Refining a minibinder against an ACT domain-containing protein

The target is an ACT domain-containing protein from Methanobacteriales.

Target sequence: MRLNLVIELRDAPGQLVSVLEPLGSTGVNIVTVIHERDREYGPVVPVQLTVEGDRETLDAAIGRLQEQGVNIIEMDGAPLREKFTTILIGDIAEGDLQETVEAVNSVQGASVLDLSLRMSEGRSAARITVEAEHGSRDEVLRRINEAAMERNLLLVSEV

Starting binder sequence: SRAWEILKQELPEIAAALKKVMKGEDEDEAFDAIFKLSDELMAFAKKHGYPNIEVDPDDEDDDQ

Predicted structure:
């Protein structure tokens, strides 16, 4: 998969190389680099990057840039978003799902896209599809897991 | 995914159903299978000490 980034670099010799070398060490494929030479922004220059890799590798690349203090100003013109699905199994009360939805929606950049509840003779299963900004997945899963544990529900999550 | 691999070995019918629910395929039948076997799934999670089960619905090794 591909990710388009716009980052800011100081307008100084070697800055681009100093960013690209650690970025490449994450294993991403650097497809495109556009280094704009427009100087109207003073001491920083925007650089457009297109990188390619799997989700884990792309996440590592973003993390590496952030660790270096690189200012990322755009990702594909907007935050990267991902969808994932969870299933809750057990004896689900209606209020339990509402609390779970609220917990997901309380995470910045996350929202519930779809909710399917099926019930039969005191047994329930709910499928919850979440759309979340890059980096919010772990917090969303943590919130859902806490809600499930409090209610003795089994959580089944997508890897 | 250790839990997922063991689940596929011990309870293959419910593993298949969970995968279908994750994909949104044959939902009525998949949920019915989950209900039919829900006691076994809950016992599996308790027996193995799993607080949750992580499923890879797109793994390509599910057919053989």
């Amino acid at each position: 998969m591909r990710l388009n980034l716009v980052i800011e670099l100081r307008d100084a010799p070697g800055q681009l190389v100093s960013v690209l070398e650690p970025l490449g060490s994450t294993g991403v494929n650097i497809v495109t680099v556009i280094h704009e030479r427009d100087r109207e922004y003073g001491p920083v220059v925007p650089v457009q990057l297109t990188v390619e890799g799997d989700r884990e590798t792309l996440d590592a690349a973003i993390g590496r840039l952030q660790e270096q203090g690189v200012n990322i100003i755009e990702m594909d013109g907007a935050p990267l978003r991902e969808k994932f699905t969870t299933i809750l199994i057990g004896d689900i009360a209606e209020g339990d799902l509402q609390e779970t939805v609220e917990a997901v929606n309380s995470v910045q950049g996350a929202s519930v896209l779809d909710l399917s509840l099926r019930m039969s003779e005191g047994r329930s299963a709910a499928r919850i599809t979440v759309e979340a900004e890059h980096g919010s997945r772990d917090e969303v899963l943590r919130r859902i897991n806490e809600a499930a544990m409090e209610r003795n529900l089994l959580l089944v999550s997508e890897v | 995914s250790r839990a997922w691999e063991i689940l596929k070995q011990e309870l293959p019918e419910i593993a298949a159903a969970l995968k279908k629910v994750m994909k949104g395929e044959d939902e009525d039948e998949a949920f019915d299978a989950i209900f039919k076997l829900s006691d076994e799934l809950m016992a599996f999670a308790k027996k193995h000490g799993y607080p949750n089960i992580e499923v890879d619905p797109d793994d390509e090794d599910d057919d053989q």

All structures and outcomes described here are model predictions, not experimental measurements.

Q: In round 1, what does E27W+F31Q+P51S+D56F do to the starting binder?

A: Predicted affinity is essentially unchanged, so the start remains the current lead. In binder helix 3, W27 trades a salt bridge with target R127 for packing against S116 and R127, while Q31 keeps target R118 but loses A125. In the binder's loops, S51 stays loosely engaged and F56 settles against target V159. Gains and losses may cancel.

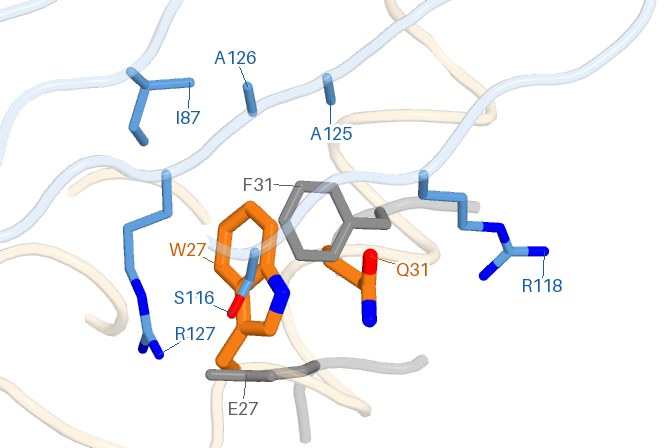
E27W and F31Q near target S116, R118, A125 and R127, with old side chains gray, new ones orange and target residues blue. The close-ups each come from a single predicted structure, whose polar contacts are dashed; the text counts only contacts that most of the models share.

Q: Round 2 tries E54A in the binder's strand. What follows?

A: The predicted effect is neutral, and the replacement is dropped. Glutamate and alanine both only graze target S157 and V159, so this side chain appears to contribute little.

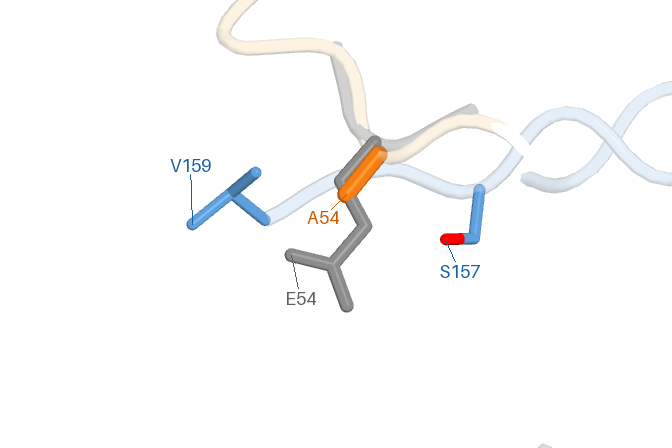
E54A beside target S157 and V159.

Q: How does E27P+F35L+L41N+M42F, all in binder helix 3, fare in round 3?

A: Predicted affinity decreases, and the set is discarded. P27 forfeits the salt bridge to target R127. Binder F35 lies across target R118 to S120 and R123 to A125; the smaller leucine misses M119 and S120, and the backbone hydrogen bond to R123 goes too. N41 puts a polar group against hydrophobic target L154, while F42 adds contact with I89 and G90. Lost coverage or proline's strain on a helix could be responsible, but no replacement is isolated.

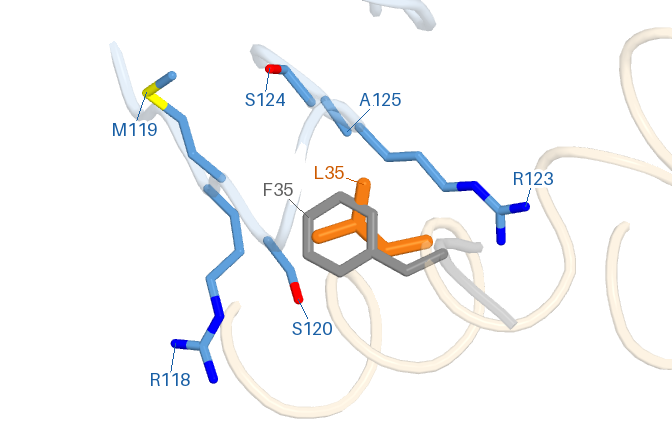
F35L against target R118, M119, S120, R123, S124 and A125.

Q: What comes of V21F+L41M+I53Y+V55H in round 4?

A: The predicted effect is strongly negative, so the current lead stands. Binder I53 and V55 pair with the target's edge strand through backbone hydrogen bonds. Y53 retains the bond to target L155 but loses S157, and H55 loses its bonds to S157 and V159 along with its packing against V156. F21 in helix 2 and M41 in helix 3 touch more of the target than before, yet binder M22 loses target I87. Disrupted strand pairing is a plausible cause, though the replacements cannot be separated.

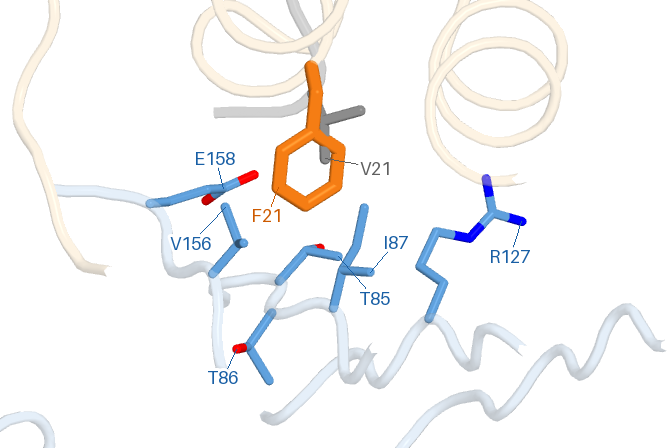
V21F near target T85, T86, I87, R127 and E158, with the old binder laid onto the new pose.

Q: Round 5 makes L41A alone, in binder helix 3. What is the result?

A: It is expected to enhance affinity, and this design becomes the current lead. Leucine rests against target L154, whereas alanine only brushes L154 and I89. Elsewhere, binder F31 reaches target S116, and D28 takes over the salt bridge to R127 from E27. The smaller side chain may let the helix seat more comfortably, although the contacts alone do not establish this.

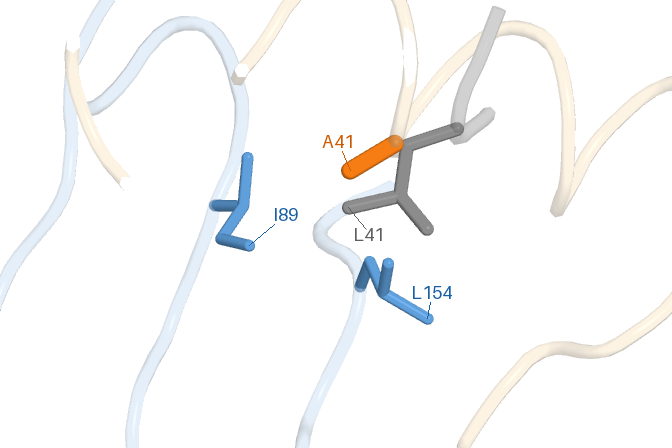
L41A near target I89 and L154.

Q: In round 6, how does L18R in binder helix 2 affect the design?

A: Predicted affinity decreases sharply, and leucine stays. Arginine preserves contact with target V156 and adds a salt bridge to E158, but neighbouring binder M22 loses V156 and S157. A long, charged side chain probably disturbs this hydrophobic patch by more than the salt bridge repays.

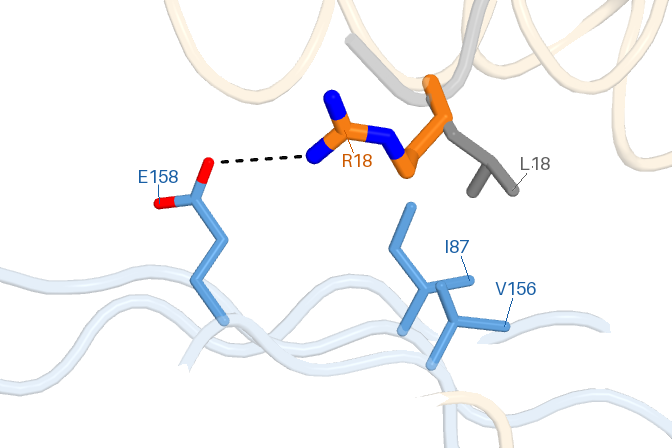
L18R among target I87, V156 and E158.

Q: Round 7 tests L18H at the same position. What happens?

A: No clear change in affinity is predicted, so the current lead keeps L18. Histidine meets target I87 as well as V156, and binder M22 holds its contacts. Being shorter than arginine and usually uncharged may explain why it is tolerated.

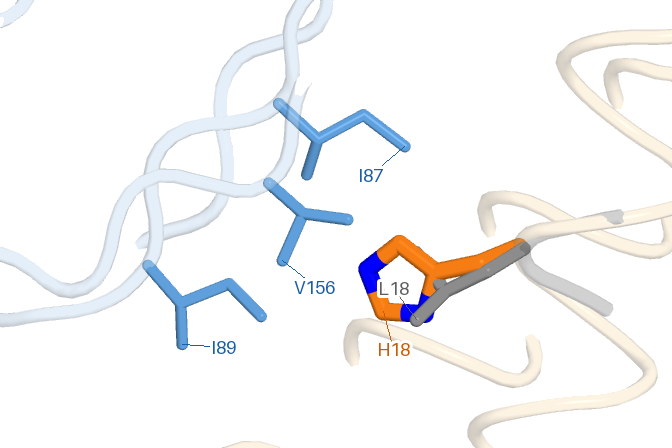
H18, from L18H, near target I87, I89 and V156.

Q: What does Y50M, in the loop before the binder's strand, do in round 8?

A: The predicted effect is negligible, and tyrosine is retained. Either side chain merely skims target L154, leaving little to gain or lose.

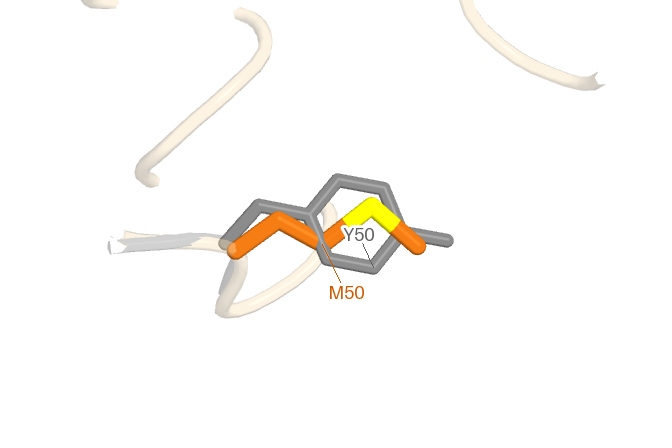
Y50M, with no target residue close enough to be drawn.

Q: Round 9 introduces P51N in that loop. How does it turn out?

A: Predicted affinity increases, and N51 joins A41 in the current lead. In the previous lead, proline offers only a backbone hydrogen bond to target L155. Asparagine keeps it, hydrogen-bonds to N145 and nestles against M149, both on a target helix. Reaching that helix, or freeing the loop from proline's rigid ring, may account for the gain.

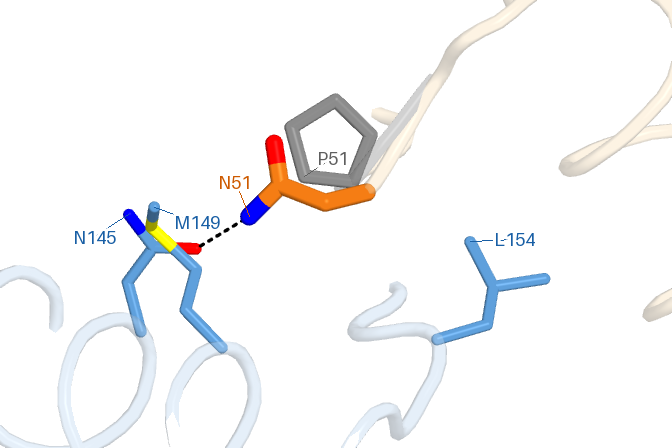
P51N near target N145, M149 and L154, with the old binder laid onto the new pose.

Q: What is the effect of M22L, in binder helix 2, in round 10?

A: This replacement is expected to reduce affinity and is set aside. Methionine spans target T85, I87, V156, S157 and E158. Leucine, shorter and branched, no longer reaches V156 or E158, and binder N51 also loses its bond to target N145. The site seems to need reach as well as hydrophobicity.

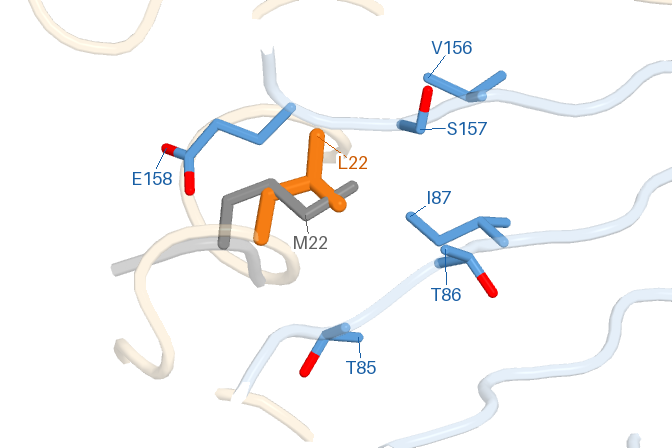
M22L facing target T85, I87, V156, S157 and E158.

Q: Round 11 makes I34V in binder helix 3. What does the model predict?

A: Predicted affinity holds steady, and I34 stays. Removing a methyl group loosens the contact with target I89, while binder D39 regains a salt bridge to target R123. Either the lost packing matters little or the bridge offsets it.

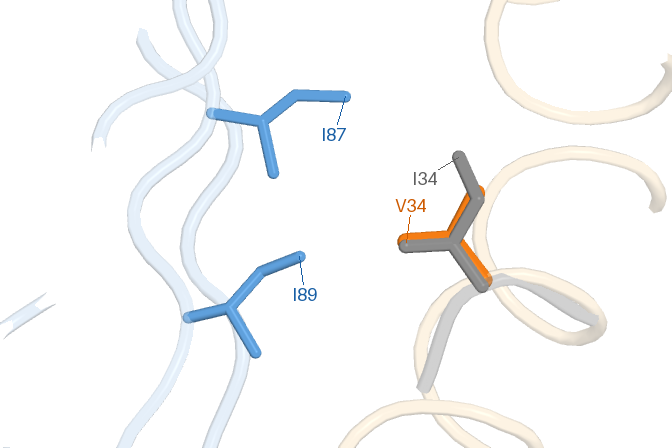
I34V beside target I87 and I89.

Q: How does M42W, further along helix 3, perform in round 12?

A: A large decrease in affinity is predicted, so methionine remains. In the current lead, M42 fits against target I89 and G90. Tryptophan lies instead against N152, L153 and L154, and binder F31 loses target S116. Phenylalanine still reached I89 and G90 in round 3, which suggests that the larger indole ring is too bulky for that spot.

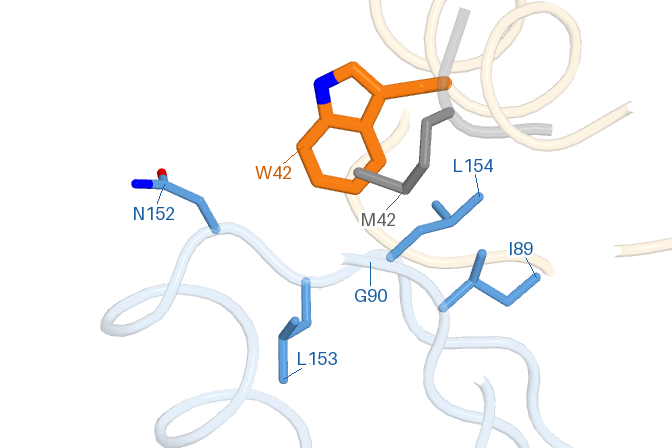
M42W near target I89, G90, N152, L153 and L154.

Q: Round 13 combines M22F+D39R+N52R+P57V. What is the outcome?

A: The predicted effect is positive, and the whole set enters the current lead. In helix 2, F22 covers the same target residues as methionine, perhaps more snugly with its ring. On the binder's strand, R52 keeps contact with target L155 and adds a hydrogen bond to S157. Loop residue V57 touches target E158 as proline did. R39 in helix 3 lies against target R123 despite their like charges. No single replacement can be credited, and some may simply be tolerated.

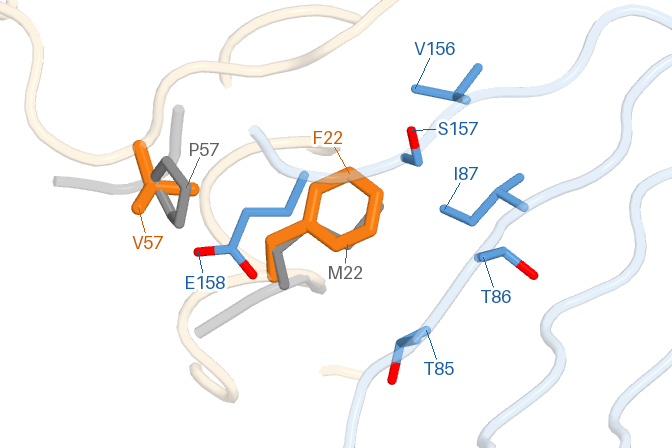
M22F and P57V near target T85, I87, V156, S157 and E158.

Q: In round 14, what does the loop replacement N51K do?

A: It is expected to leave affinity about the same, and N51 is kept. Lysine loses the hydrogen bond to target N145 but preserves the M149 contact and the backbone bond to L155. The N145 bond therefore looks dispensable, and what asparagine and lysine share may better explain round 9.

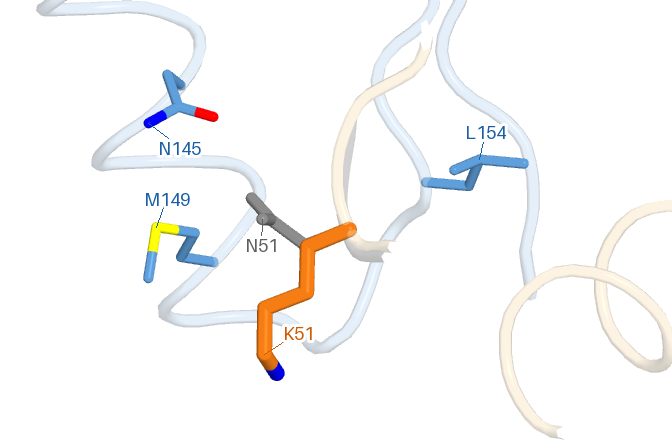
N51K near target N145, M149 and L154.

Q: Round 15 places S38D in binder helix 3. What results?

A: The predicted effect is neutral, so serine stays. Serine makes only glancing contact with the target, whereas aspartate forms a salt bridge with R123. However, binder I34 and A41 both lose their packing against target I89, and K36 loses a backbone hydrogen bond to R123. These losses may cancel the new charge pair.

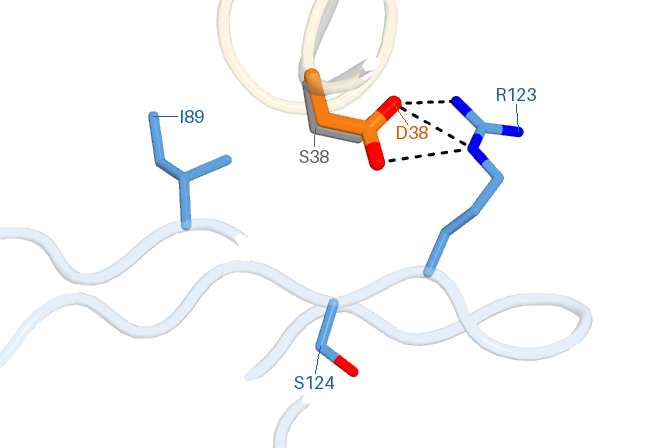
S38D near target I89, R123 and S124.

Q: What happens with F22M+R39P+N51P+R52N in round 16?

A: Predicted affinity decreases, and the current lead is unchanged. Positions 22, 51 and 52 return to their starting residues. M22 covers the same surface as phenylalanine, but P51 loses target N145, M149 and the backbone bond to L155. N52 trades target L155 and S157 for a hydrogen bond to N145. P39 still touches target R123 but may strain helix 3. The result agrees with rounds 9 and 13 without singling out a cause.

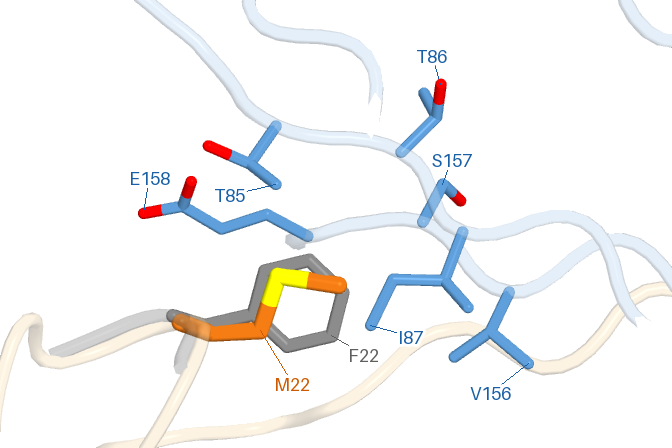
F22M against target T85, I87, V156, S157 and E158.

Q: Round 17 tries I34V+R39E+Y50R+R52K. How does the design respond?

A: Affinity is predicted to stay level, and the set is not adopted. V34 again loosens contact with target I89, and R50 remains peripheral. E39 removes the like-charge pairing with target R123 but forms no salt bridge. K52 keeps target L155 while losing the hydrogen bond to S157. Unless the effects offset each other, neither that bond nor the charge at binder position 39 is decisive.

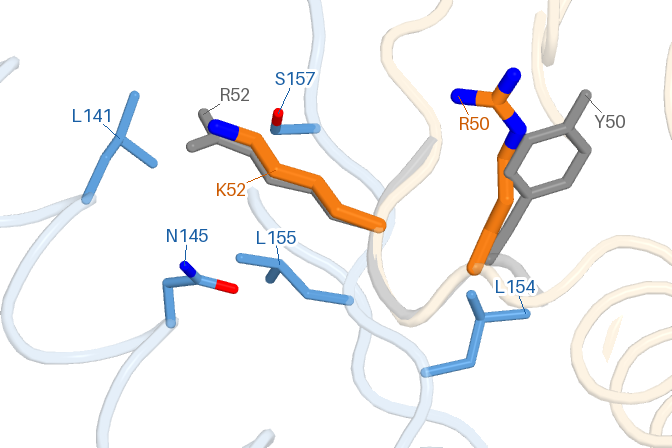
R52K and Y50R near target L141, N145, L154, L155 and S157.

Q: What does D56L, just beyond the binder's strand, do in round 18?

A: The predicted effect is negligible, and D56 remains. Leucine, like aspartate, hardly engages target V159, so its hydrophobic surface probably goes unused.

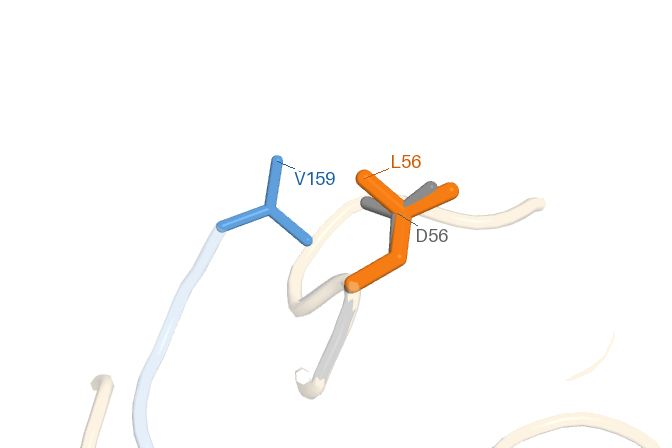
D56L beside target V159.

Q: Round 19 makes V57I in the same loop. What follows?

A: Predicted affinity shows no clear shift, so valine is retained. Both side chains lean against target E158, and the extra methyl group finds no new partner.

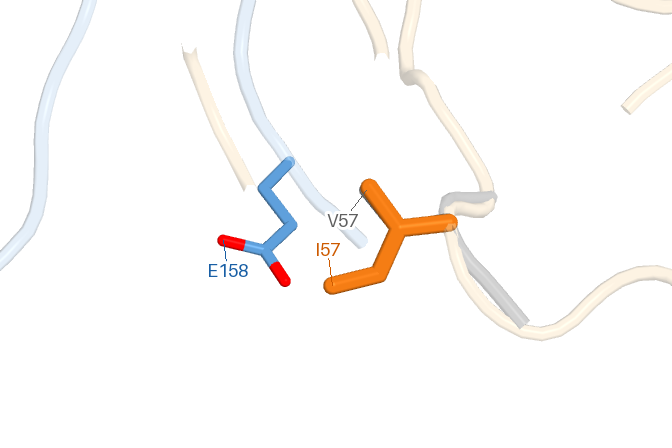
V57I beside target E158.

The best design overall is the lead from round 13, carrying M22F+D39R+L41A+P51N+N52R+P57V. Its predicted affinity is far higher than that of the starting binder, and its interface is modelled with confidence.

Final binder sequence: SRAWEILKQELPEIAAALKKVFKGEDEDEAFDAIFKLSREAMAFAKKHGYNRIEVDVDDEDDDQ

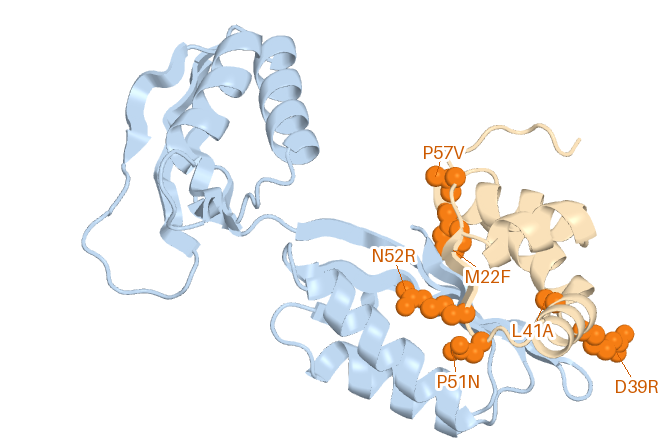
The final complex, with the target pale blue, the binder pale orange and side chains that differ from the start shown as orange spheres.

Against this target, the predictions favor a binder that pairs a strand with target L155, S157 and V159 and lays hydrophobic side chains on the adjoining sheet. Binder I53 and V55 supply that pairing, and these beta-branched residues appear worth preserving. In helix 2, position 22 suits a far-reaching hydrophobic residue, methionine or phenylalanine, over target T85, I87 and V156 to E158. Position 18 accepts leucine or histidine beside target V156.

In helix 3, F31 and F35 cover the target surface from S116 to R127, while D28 and D32 pair with target R127 and R118, although none of these is tested alone. The models prefer a small alanine at binder position 41 and a flexible methionine at 42, near target I89 and G90. At position 51, they favor asparagine or lysine, which reach target M149. Binder positions 50, 54, 56 and 57 appear tolerant of the replacements tried.

The predictions argue against arginine at binder position 18, leucine at 22 and tryptophan at 42. Less certainly, they discourage prolines in helix 3 and bulky rings at 53 and 55. An added salt bridge brings no predicted gain at 18 or 38, where it comes with lost hydrophobic packing nearby.